Side-chain substitutions in a nanobody directed at Arabidopsis NPY3

A surface rich in charged side chains poses a chemical problem: a binder must displace water from those groups and offer suitable partners in return. The site considered here, on Phototropic-responsive NPH3 family protein NPY3 of Arabidopsis thaliana, was largely helical and mixed acidic and basic residues with nonpolar ones.

Target sequence: DWWVEDLAELSIDLFKRVVSTIRRKGGVLPEVIGEALEVYAAKRIPGFMIQNDDNDDEEDVMEQRSLLETLVSMLPSEKQSVSCGFLIKLLKSSVSFECGEEERKELSRRIGEKLEEANVGDLLIRAPEGGETVYDIDIVETLIDEFVTQTEKRDELDCSDDINDSSKANVAKLIDGYLAEISRIETNLSTTKFITIAEKVSTFPRQSHDGVYRAIDMFLKQHPGITKSEKKSSSKLMDCRKLSPEACAHAVQNERLPLRVVVQILFFEQVR

Starting nanobody (VHH) sequence: AVQLQASGGGFVQPGGSLRLSCAASGFEFDNYDMNWFRQAPGKEREFVSSISSSGYSTYYADSVKGRFTISRDNSKNTVYLQMNSLRAEDTATYYCAAQWGFEPSEYQYWGQGTQVTVSS

A model of the two together, with the target as the first chain:
């Protein structure tokens, strides 16, 4: 670990040469290479470890872009070599410093492989200036799509179904929480976008649909101007039979829900 | 059974620090916003701080802004309140509460409280 901190003092060109030499010789685990990259990034990229403010240092953008693209090119291919959190910080920086599309796509692919390790806060990535929303929702859609694509490939290859189900359950919980949080924040979030994201994980296993219900409720509360048709479409995202007794008790008194949904909940509570 | 077990209170001198913890069980902690309230003798219970279910959004009463920090660890089903620069008026029993939404009137579960006493 001490030599990892010493390497962070090097120029990017020297750092790349030294790390490349270490990798060619072997005997150093990919995880150690990943650590070296993370320490280097933390020291050399302004604000990397702490959420950036909205104003980047303008004169450094091209230098930081080049440095960041070099670090992305050096990432070991081994899945466990780098954390999801580190990859997301690289993605956030790549948006800020306007890195090329190829680097962003590779980061998105890598994050998709490990999406179940992310937290809701990790997915709150500032949108480009001039956008309709504070946070970039399209980039999150891309990350979910990468996860779905990769899990579908693993299912075709008869990989361990237990591992895939656990990952899907974790991602469902993550996305339910993300939707609840983004609904609270974004007054301009469209019903179409909310439903599109929710539907990507709608078939994933969940212990209950309480999280989905809560996301829907947050959305309805913050978007009181949506139509009856939109309320109906949003409410279809949850399976009322999978609500806990506590969520059912809350939902039956919830004036934001369509009456038909409340009646369905009351009916299913009687049959239980 | 639902339990919210608050701890970490005690006796501290003005300017000192304490960290409160509230361990939750019996419900899906990740689906609830968590809150701290306090009640001094002879006074009504007052809001102190709130943190969203994901941990991303935090809110503070004006009287504690800059001095108190709320946090949560969903893997441990625990919410925390770091209290710095404590003053005599912070003396109270501190309660944690679980809340479904972010409206003040929707508190579902309450803890027993932990006593904080700030005195020279």
């Amino acid at each position: 670990d001490w030599w990892v901190e010493d390497l962070a003092e090097l120029s990017i060109d020297l750092f790349k040469r030294v790390v490349s030499t270490i990798r060619r010789k072997g005997g150093v685990l990919p995880e150690v290479i990943g650590e070296a990259l993370e320490v280097y990034a933390a020291k050399r990229i302004p604000g990397f470890m702490i959420q950036n403010d909205d104003n980047d240092d303008e004169e450094d953008v091209m230098e930081q872009r080049s440095l960041l693209e070099t670090l992305v090119s050096m990432l070991p291919s081994e899945k466990q070599s780098v954390s999801c959190g580190f990859l997301i910080k690289l993605l956030k920086s790549s948006v800020s410093f306007e890195c090329g599309e190829e680097e962003r796509k590779e980061l998105s692919r890598r994050i998709g492989e490990k999406l179940e390790e992310a937290n809701v806060g990790d997915l709150l990535i500032r949108a480009p200036e001039g956008g309709e929303t504070v946070y970039d929702i399209d980039i999150v859609e891309t990350l979910i799509d990468e996860f779905v694509t990769q899990t579908e490939k693993r299912d075709e290859l008869d990989c361990s179904d237990d591992i895939n189900d656990s990952s899907k359950a974790n991602v469902a919980k993550l996305i339910d929480g993300y939707l609840a949080e983004i609904s609270r924040i974004e007054t301009n979030l469209s019903t179409t976008k909310f439903i599109t994201i929710a539907e990507k994980v709608s078939t994933f296993p969940r212990q209950s649909h309480d999280g989905v219900y809560r996301a829907i409720d947050m959305f309805l509360k913050q978007h009181p101007g949506i139509t009856k048709s939109e309320k109906k479409s949003s409410s279809k995202l949850m399976d009322c039979r999978k609500l806990s007794p506590e969520a059912c008790a809350h939902a039956v008194q919830n004036e934001r829900l369509p009456l038909r949904v409340v009646v369905q909940i009351l009916f299913f509570e009687q049959v239980r | 059974a639902v339990q919210l077990q608050a701890s970490g209170g005690g006796f501290v001198q003005p300017g000192g620090s304490l960290r409160l913890s509230c361990a939750a069980s019996g419900f899906e902690f990740d689906n609830y916003d968590m809150n701290w309230f306090r009640q001094a003798p002879g006074k009504e219970r007052e809001f102190v701080s709130s943190i969203s279910s994901s941990g991303y959004s935090t809110y503070y009463a004006d009287s504690v802004k800059g001095r108190f920090t709320i946090s949560r660890d969903n893997s441990k089903n625990t919410v925390y309140l770091q209290m710095n620069s404590l003053r005599a008026e912070d003396t109270a029993t501190y309660y944690c509460a679980a809340q479904w939404g972010f409206e003040p009137s929707e508190y579902q579960y309450w803890g027993q409280g932990t006593q904080v006493t700030v005195s020279s």

Every structure and binding outcome described here was predicted by computation, not measured. Numbering runs sequentially along each chain and follows no antibody scheme; all residues cited from 120 upward belong to the target, and all lower ones to the binder. Each step was made on, and compared with, the best design so far, called the template.

1. Glu28→Thr in CDR1 was combined with Phe102→Tyr in CDR3. Glu28 had hydrogen-bonded to target Ser208 near the like charge of Asp210, while Phe102 had rested against Arg184, Met218, Lys221 and Gln222. The variant was a far better predicted binder and became the template. Thr28 made no lasting contact. Tyr102 lay against target Arg214, Asp217, Met218 and Lys221, with a hydrogen bond to the Arg214 main chain and a backbone hydrogen bond to Lys221. In CDR2, Ser54 gained contact with target Glu181, and Ser57 and Tyr59 with Arg184. A ring bearing a hydroxyl plausibly suited this partly polar patch, although neither substitution was tested alone.

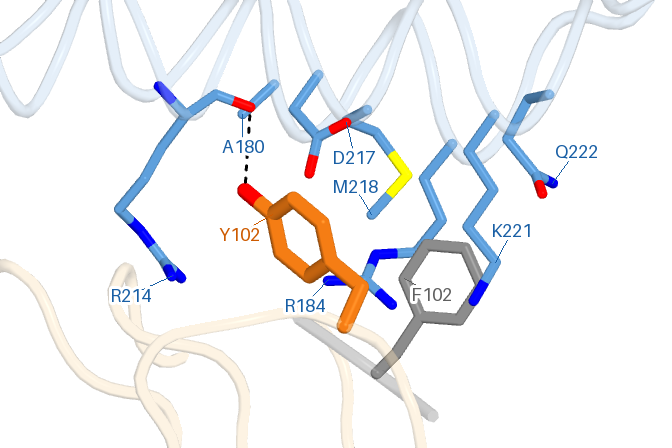
Phe102→Tyr among target residues including Arg184, Arg214, Asp217, Met218 and Lys221, with the old side chain gray, the new one orange and the target's residues blue. In every panel, a dashed line is a polar contact in that particular model; some don't hold up in repeat predictions, and the text doesn't count them.

2. Thr28→Asp, Asn35→Ala and Trp100→Phe were made together. Of the old residues, only Trp100 had engaged the target, touching Asp210, Tyr213, Arg214, Glu246, Ala247 and His250 and forming a backbone hydrogen bond with Arg214. Predicted binding was about the same, and the template was kept. Phe100 preserved that packing except at Glu246 but lost the hydrogen bond; Asp28 grazed Lys173, and Ala35 made no contact. Binder Tyr32 and Tyr109 lost their bonds to Glu246, and Tyr102 its backbone bond to Lys221. The smaller ring apparently covered enough of the same surface.

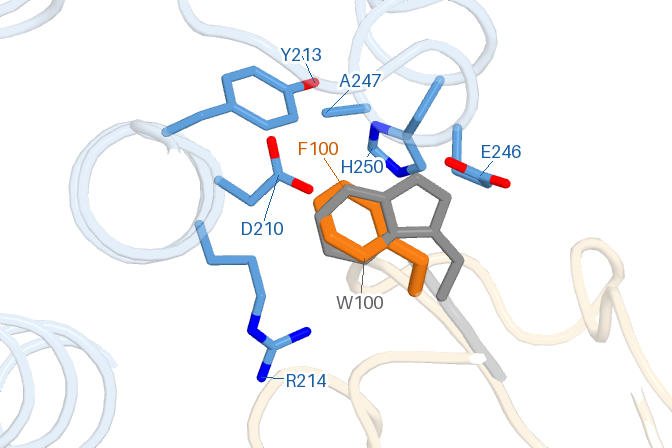
Trp100→Phe beside target Asp210, Tyr213, Arg214, Glu246, Ala247 and His250.

3. Glu103→Asp and Glu106→Ser altered the acidic residues of CDR3. Glu103 had formed salt bridges with target Lys221 and Arg256, and Glu106 a hydrogen bond with His250. The result was neither a better nor a poorer predicted binder and was set aside. Asp103 kept both bridges, whereas Ser106 left the interface. Binder Asn31 gained a hydrogen bond to Asp210, while Ser57 and Tyr59 lost touch with Arg184. Charge therefore seemed to matter more than length at position 103, perhaps because its long basic partners could adjust.

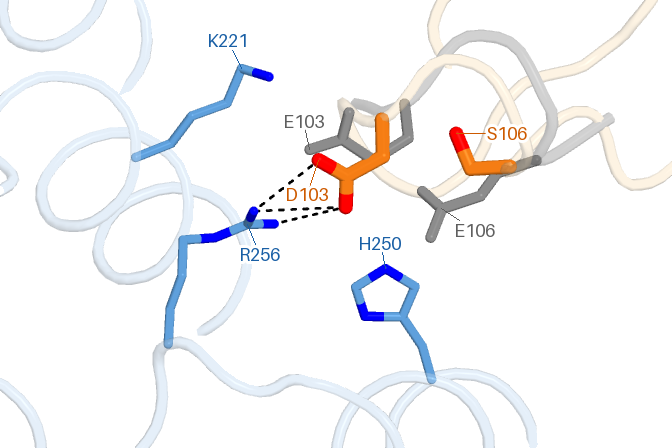
Glu103→Asp and Glu106→Ser with target Lys221, His250 and Arg256.

4. Thr28→Glu and Pro104→Asp replaced two residues that had no stable contact with the target. This design was expected to be a much weaker binder and was discarded. Glu28 only brushed target Glu246, and Asp104 found no partner, yet the CDR2 contacts gained in step 1 disappeared. Proline restricts the backbone, so its removal may have loosened CDR3 and shifted the whole binder. The direct contacts did not explain so large a change, and the two substitutions were not separated.

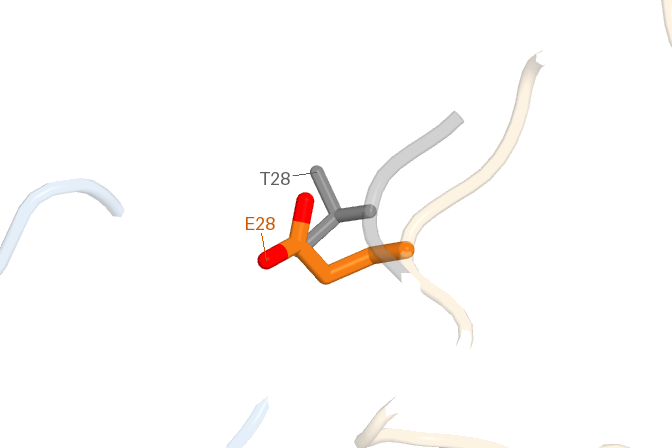
Thr28→Glu, with no target residue near enough to be drawn.

5. Thr28→Glu was next joined with Asn35→Gly and Trp100→Phe. Thr28 and Asn35 had been free of the target, while Trp100 had occupied the patch around Tyr213, Arg214 and His250. A better predicted binder resulted, and all three substitutions entered the template. Phe100 gave up Glu246 but, unlike in step 2, kept its backbone hydrogen bond to Arg214, and the bonds from Tyr32 and Tyr109 to Glu246 also survived. Tyr102 lost its backbone bond to Lys221, Glu28 sat near the like charge of Asp210, and Gly35 touched no target residue. No new contact accounted for the gain; glycine may have changed how the loops were seated.

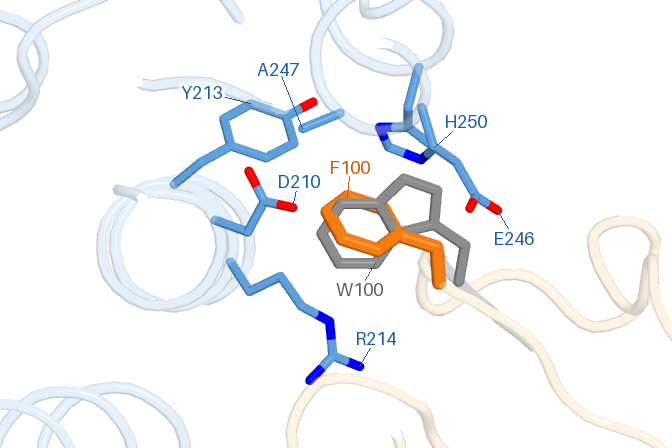
Trp100→Phe and the surrounding target residues, including Tyr213, Arg214, Ala247 and His250.

6. Gly35→Asn was paired with Ser53→Gly. Gly35 had lain outside the interface, and Ser53 had hydrogen-bonded to target Arg214. The variant was expected to bind about as strongly as the template, which stayed in place. Neither new residue held on to the target, and Ser57 and Tyr59 lost their contacts with Arg184. Meanwhile binder Glu28 met Gln207, Gln108 met Glu246, and Tyr102 regained its backbone bond to Lys221. The Ser53 hydroxyl appeared dispensable, though these gains may have masked a cost.

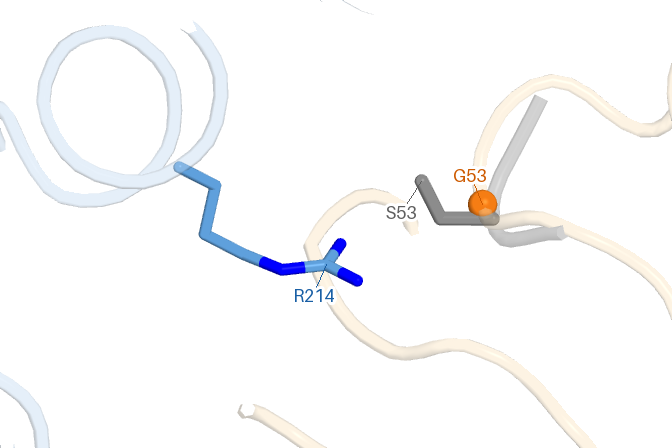
Ser53→Gly next to target Arg214.

7. Glu28→Asp shortened the acid that had been near target Asp210, and Ser53→Thr added a methyl group to the residue that had bonded to Arg214. Predicted binding hardly moved, so neither was retained. Asp28 was clear of the target, Thr53 only skimmed Arg214, and binder Tyr56 lost contact with Gly121. Relief of repulsion may have offset a lost hydrogen bond, or both effects may have been small.

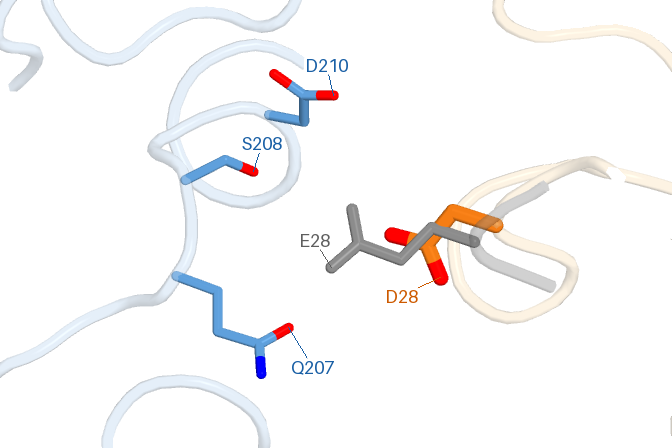
Glu28→Asp with target Gln207, Ser208 and Asp210.

8. Asp33→Tyr was made alone, at a CDR1 residue that had formed salt bridges with both Arg184 and Arg214 of the target. It gave a far poorer predicted binder and was rejected. Tyr33 made only glancing contact with those arginines and Met218. In CDR2, Ser52 and Ser54 lost their hydrogen bonds to Glu181, and Ser53 its bond to Arg214; new bonds from Glu28 to Gln207 and from Ser57 to Arg184 did not compensate. The carboxylate had probably organized both arginines, whereas a bulky neutral ring left their charges unmatched and disturbed the neighboring loop.

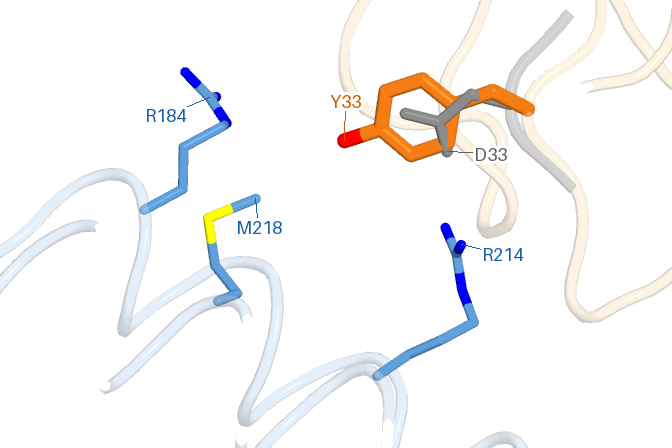
Asp33→Tyr with target Arg184, Arg214 and Met218.

9. Glu28→Asp, Tyr56→Trp and Gln108→Asn changed one residue in each CDR. Tyr56 had lain against target Gly121, Leu124, Glu181 and Ile185 and hydrogen-bonded to Tyr135; Glu28 had been near Asp210, and Gln108 had had no regular partner. The design was expected to be a slightly stronger binder and became the template. Trp56 packed against Tyr135 in place of the hydrogen bond and kept the other neighbors except Ile185. Asp28 and Asn108 stayed off the target, while Asn31 gained packing with Arg214 and Ser57 lost it with Arg184. The broader ring or the reduced repulsion could have helped, but neither was isolated.

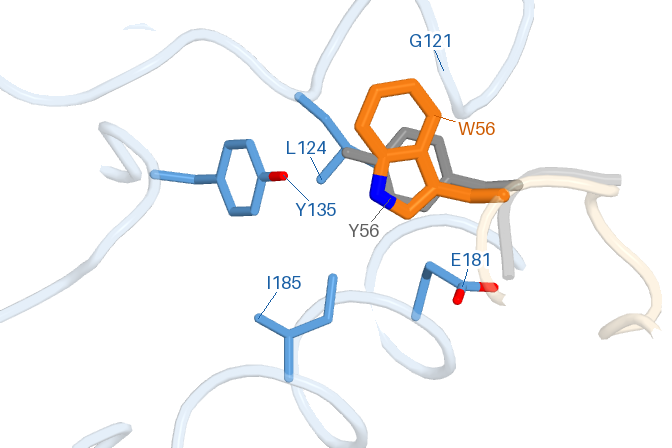
Tyr56→Trp among target Gly121, Leu124, Tyr135, Glu181 and Ile185.

10. Asp30→Glu was accompanied by Asn108→Gln. Asp30 had both leaned on target Lys173 and formed a salt bridge with it, whereas Asn108 had been unengaged. The outcome was a comparable predicted binder, leaving the template unchanged. Glu30 kept the bridge without the packing, Gln108 made no contact, and Asn31 no longer packed against Arg214. As at position 103, the charge pair seemed to tolerate either acid.

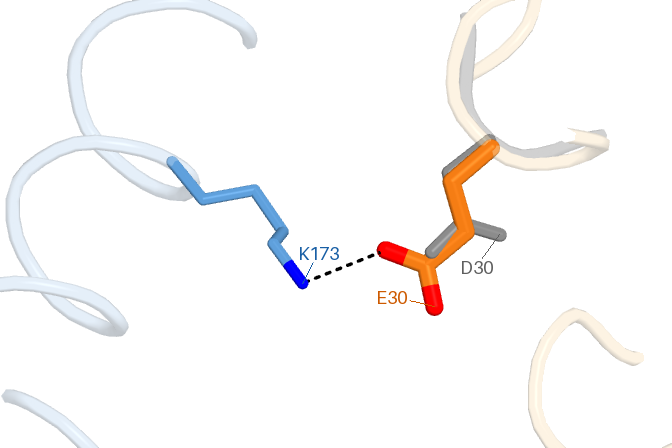
Asp30→Glu beside target Lys173.

11. Ser53→Gly, Trp56→Tyr and Asn108→Gln were introduced together. Ser53 had bonded to target Arg214, Trp56 had covered Gly121, Leu124, Tyr135 and Glu181, and Asn108 had touched nothing steadily. No clear difference in binding was predicted, and the template stood. Tyr56 recovered its bond to Tyr135 and its contact with Ile185, while Gly53 and Gln108 had no partners. Binder Asn31 shifted its packing from Arg214 to Asp210. Either aromatic residue appeared to serve at position 56, a reason for caution in crediting step 9 to tryptophan.

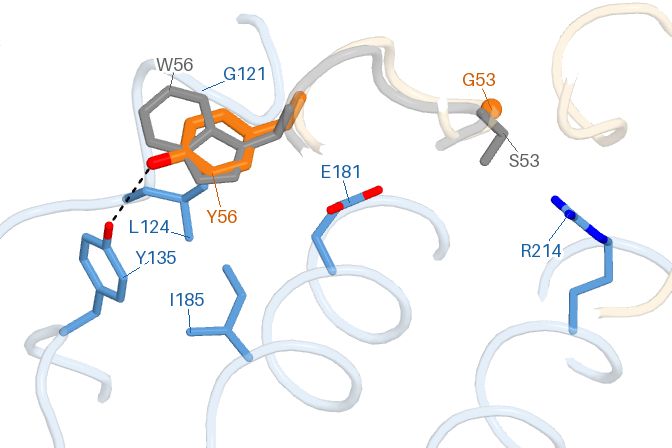
Trp56→Tyr and Ser53→Gly with target Gly121, Leu124, Tyr135, Glu181, Ile185 and Arg214.

12. Gly35→Asn, Trp56→Tyr and Asn108→Gln restored three starting residues. Of those replaced, only Trp56 had met the target, around Leu124 and Tyr135. The variant was expected to be a binder of similar strength and was not adopted. Tyr56 behaved as in step 11, Asn35 made no contact, and Gln108 grazed Glu246. Elsewhere, Asn31 moved its packing to Asp210, Ser57 met Arg184 and Glu106 bonded to His250, but Asp30 lost its packing with Lys173 and Tyr59 its bond to Arg184. These small exchanges may have canceled.

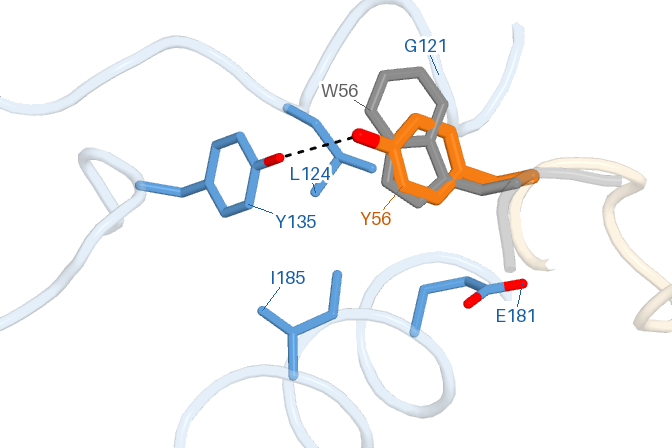
Trp56→Tyr beside target Gly121, Leu124, Tyr135, Glu181 and Ile185.

13. Tyr32→Lys and Asp33→Glu changed adjacent CDR1 residues. Tyr32 had hydrogen-bonded to target Glu246, and Asp33 had bridged Arg184 and Arg214. As a predicted binder the variant roughly matched the template, which was retained. Lys32 formed a salt bridge with Glu246, and Glu33 held both arginines. Ser57 and Phe100 gained packing with Arg184 and Glu246, respectively, while Asp28 approached the like charge of Asp210. Set beside step 8, this suggested that position 33 needed a negative charge more than a particular length.

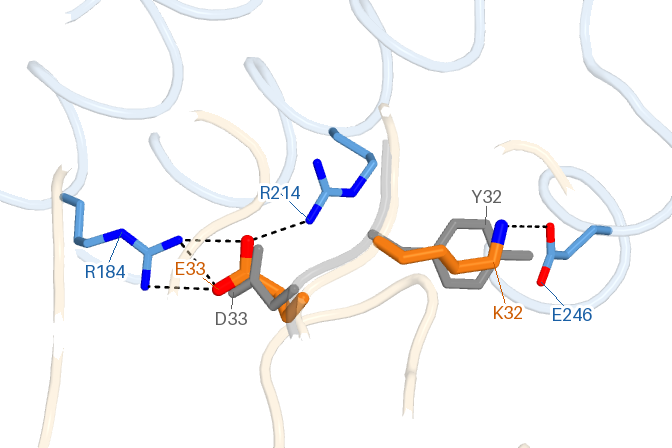
Asp33→Glu and Tyr32→Lys with target Arg184, Arg214 and Glu246.

14. Ser105→Gly, Tyr107→Phe and Asn108→Gln replaced CDR3 residues that had lacked persistent target contacts. Expected binding strength was essentially unchanged, and none was carried forward. Gly105 and Phe107 remained unengaged, while Gln108 hydrogen-bonded to target Glu246. Glu106 bonded to His250 and Ser57 met Arg184, but Tyr59 lost its bond to Arg184, and packing was lost between Asp30 and Lys173 and between Trp56 and Tyr135. The added hydrogen bonds may have been worth little in competition with water, or been offset by the losses.

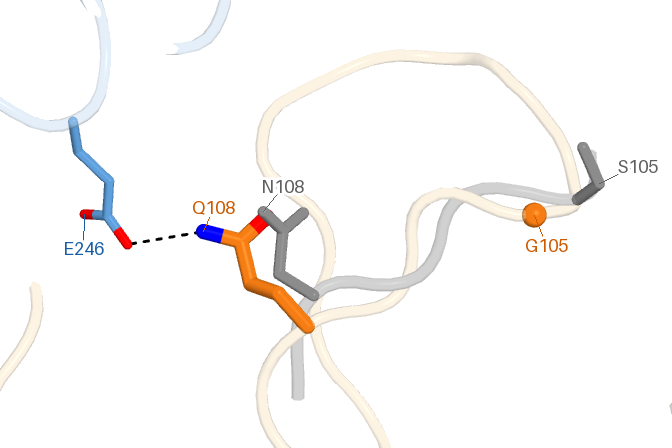
Asn108→Gln and Ser105→Gly with target Glu246.

The best design overall was the template from step 9, a far better predicted binder than the starting nanobody, with a confidently modelled interface. It carried Glu28→Asp, Asn35→Gly, Tyr56→Trp, Trp100→Phe, Phe102→Tyr and Gln108→Asn.

Final sequence: AVQLQASGGGFVQPGGSLRLSCAASGFDFDNYDMGWFRQAPGKEREFVSSISSSGWSTYYADSVKGRFTISRDNSKNTVYLQMNSLRAEDTATYYCAAQFGYEPSEYNYWGQGTQVTVSS

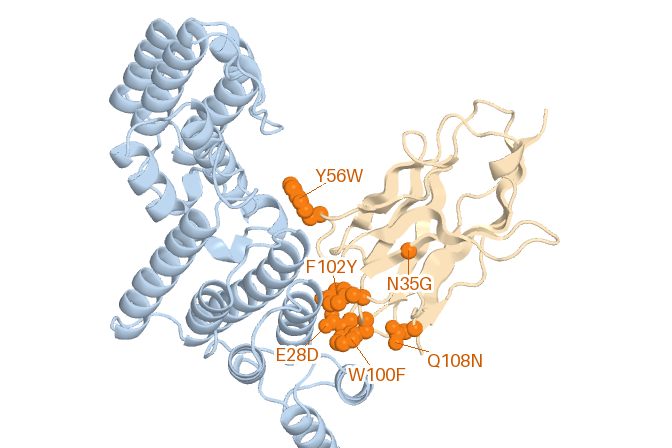
The final complex, with the target pale blue, the binder pale orange and the side chains that differ from the start as orange spheres.

The predictions favored acidic binder residues facing the target's basic ones: at position 33 for Arg184 and Arg214, at 30 for Lys173, and at 103 for Lys221 and Arg256, with either Asp or Glu accepted. Aromatic rings supplied much of the packing: Trp or Tyr at 56 near Leu124 and Tyr135, Phe or Trp at 100 near Tyr213 and His250, and Tyr at 102, where it could also bond to the Arg214 main chain. Binder serines 52, 54 and 57 satisfied target Glu181, and Tyr or Lys at 32 paired with Glu246, while positions 28, 35, 53 and 108 were more permissive. The predictions argued against a bulky neutral residue at 33 and, less certainly, against replacing Pro104 with Asp.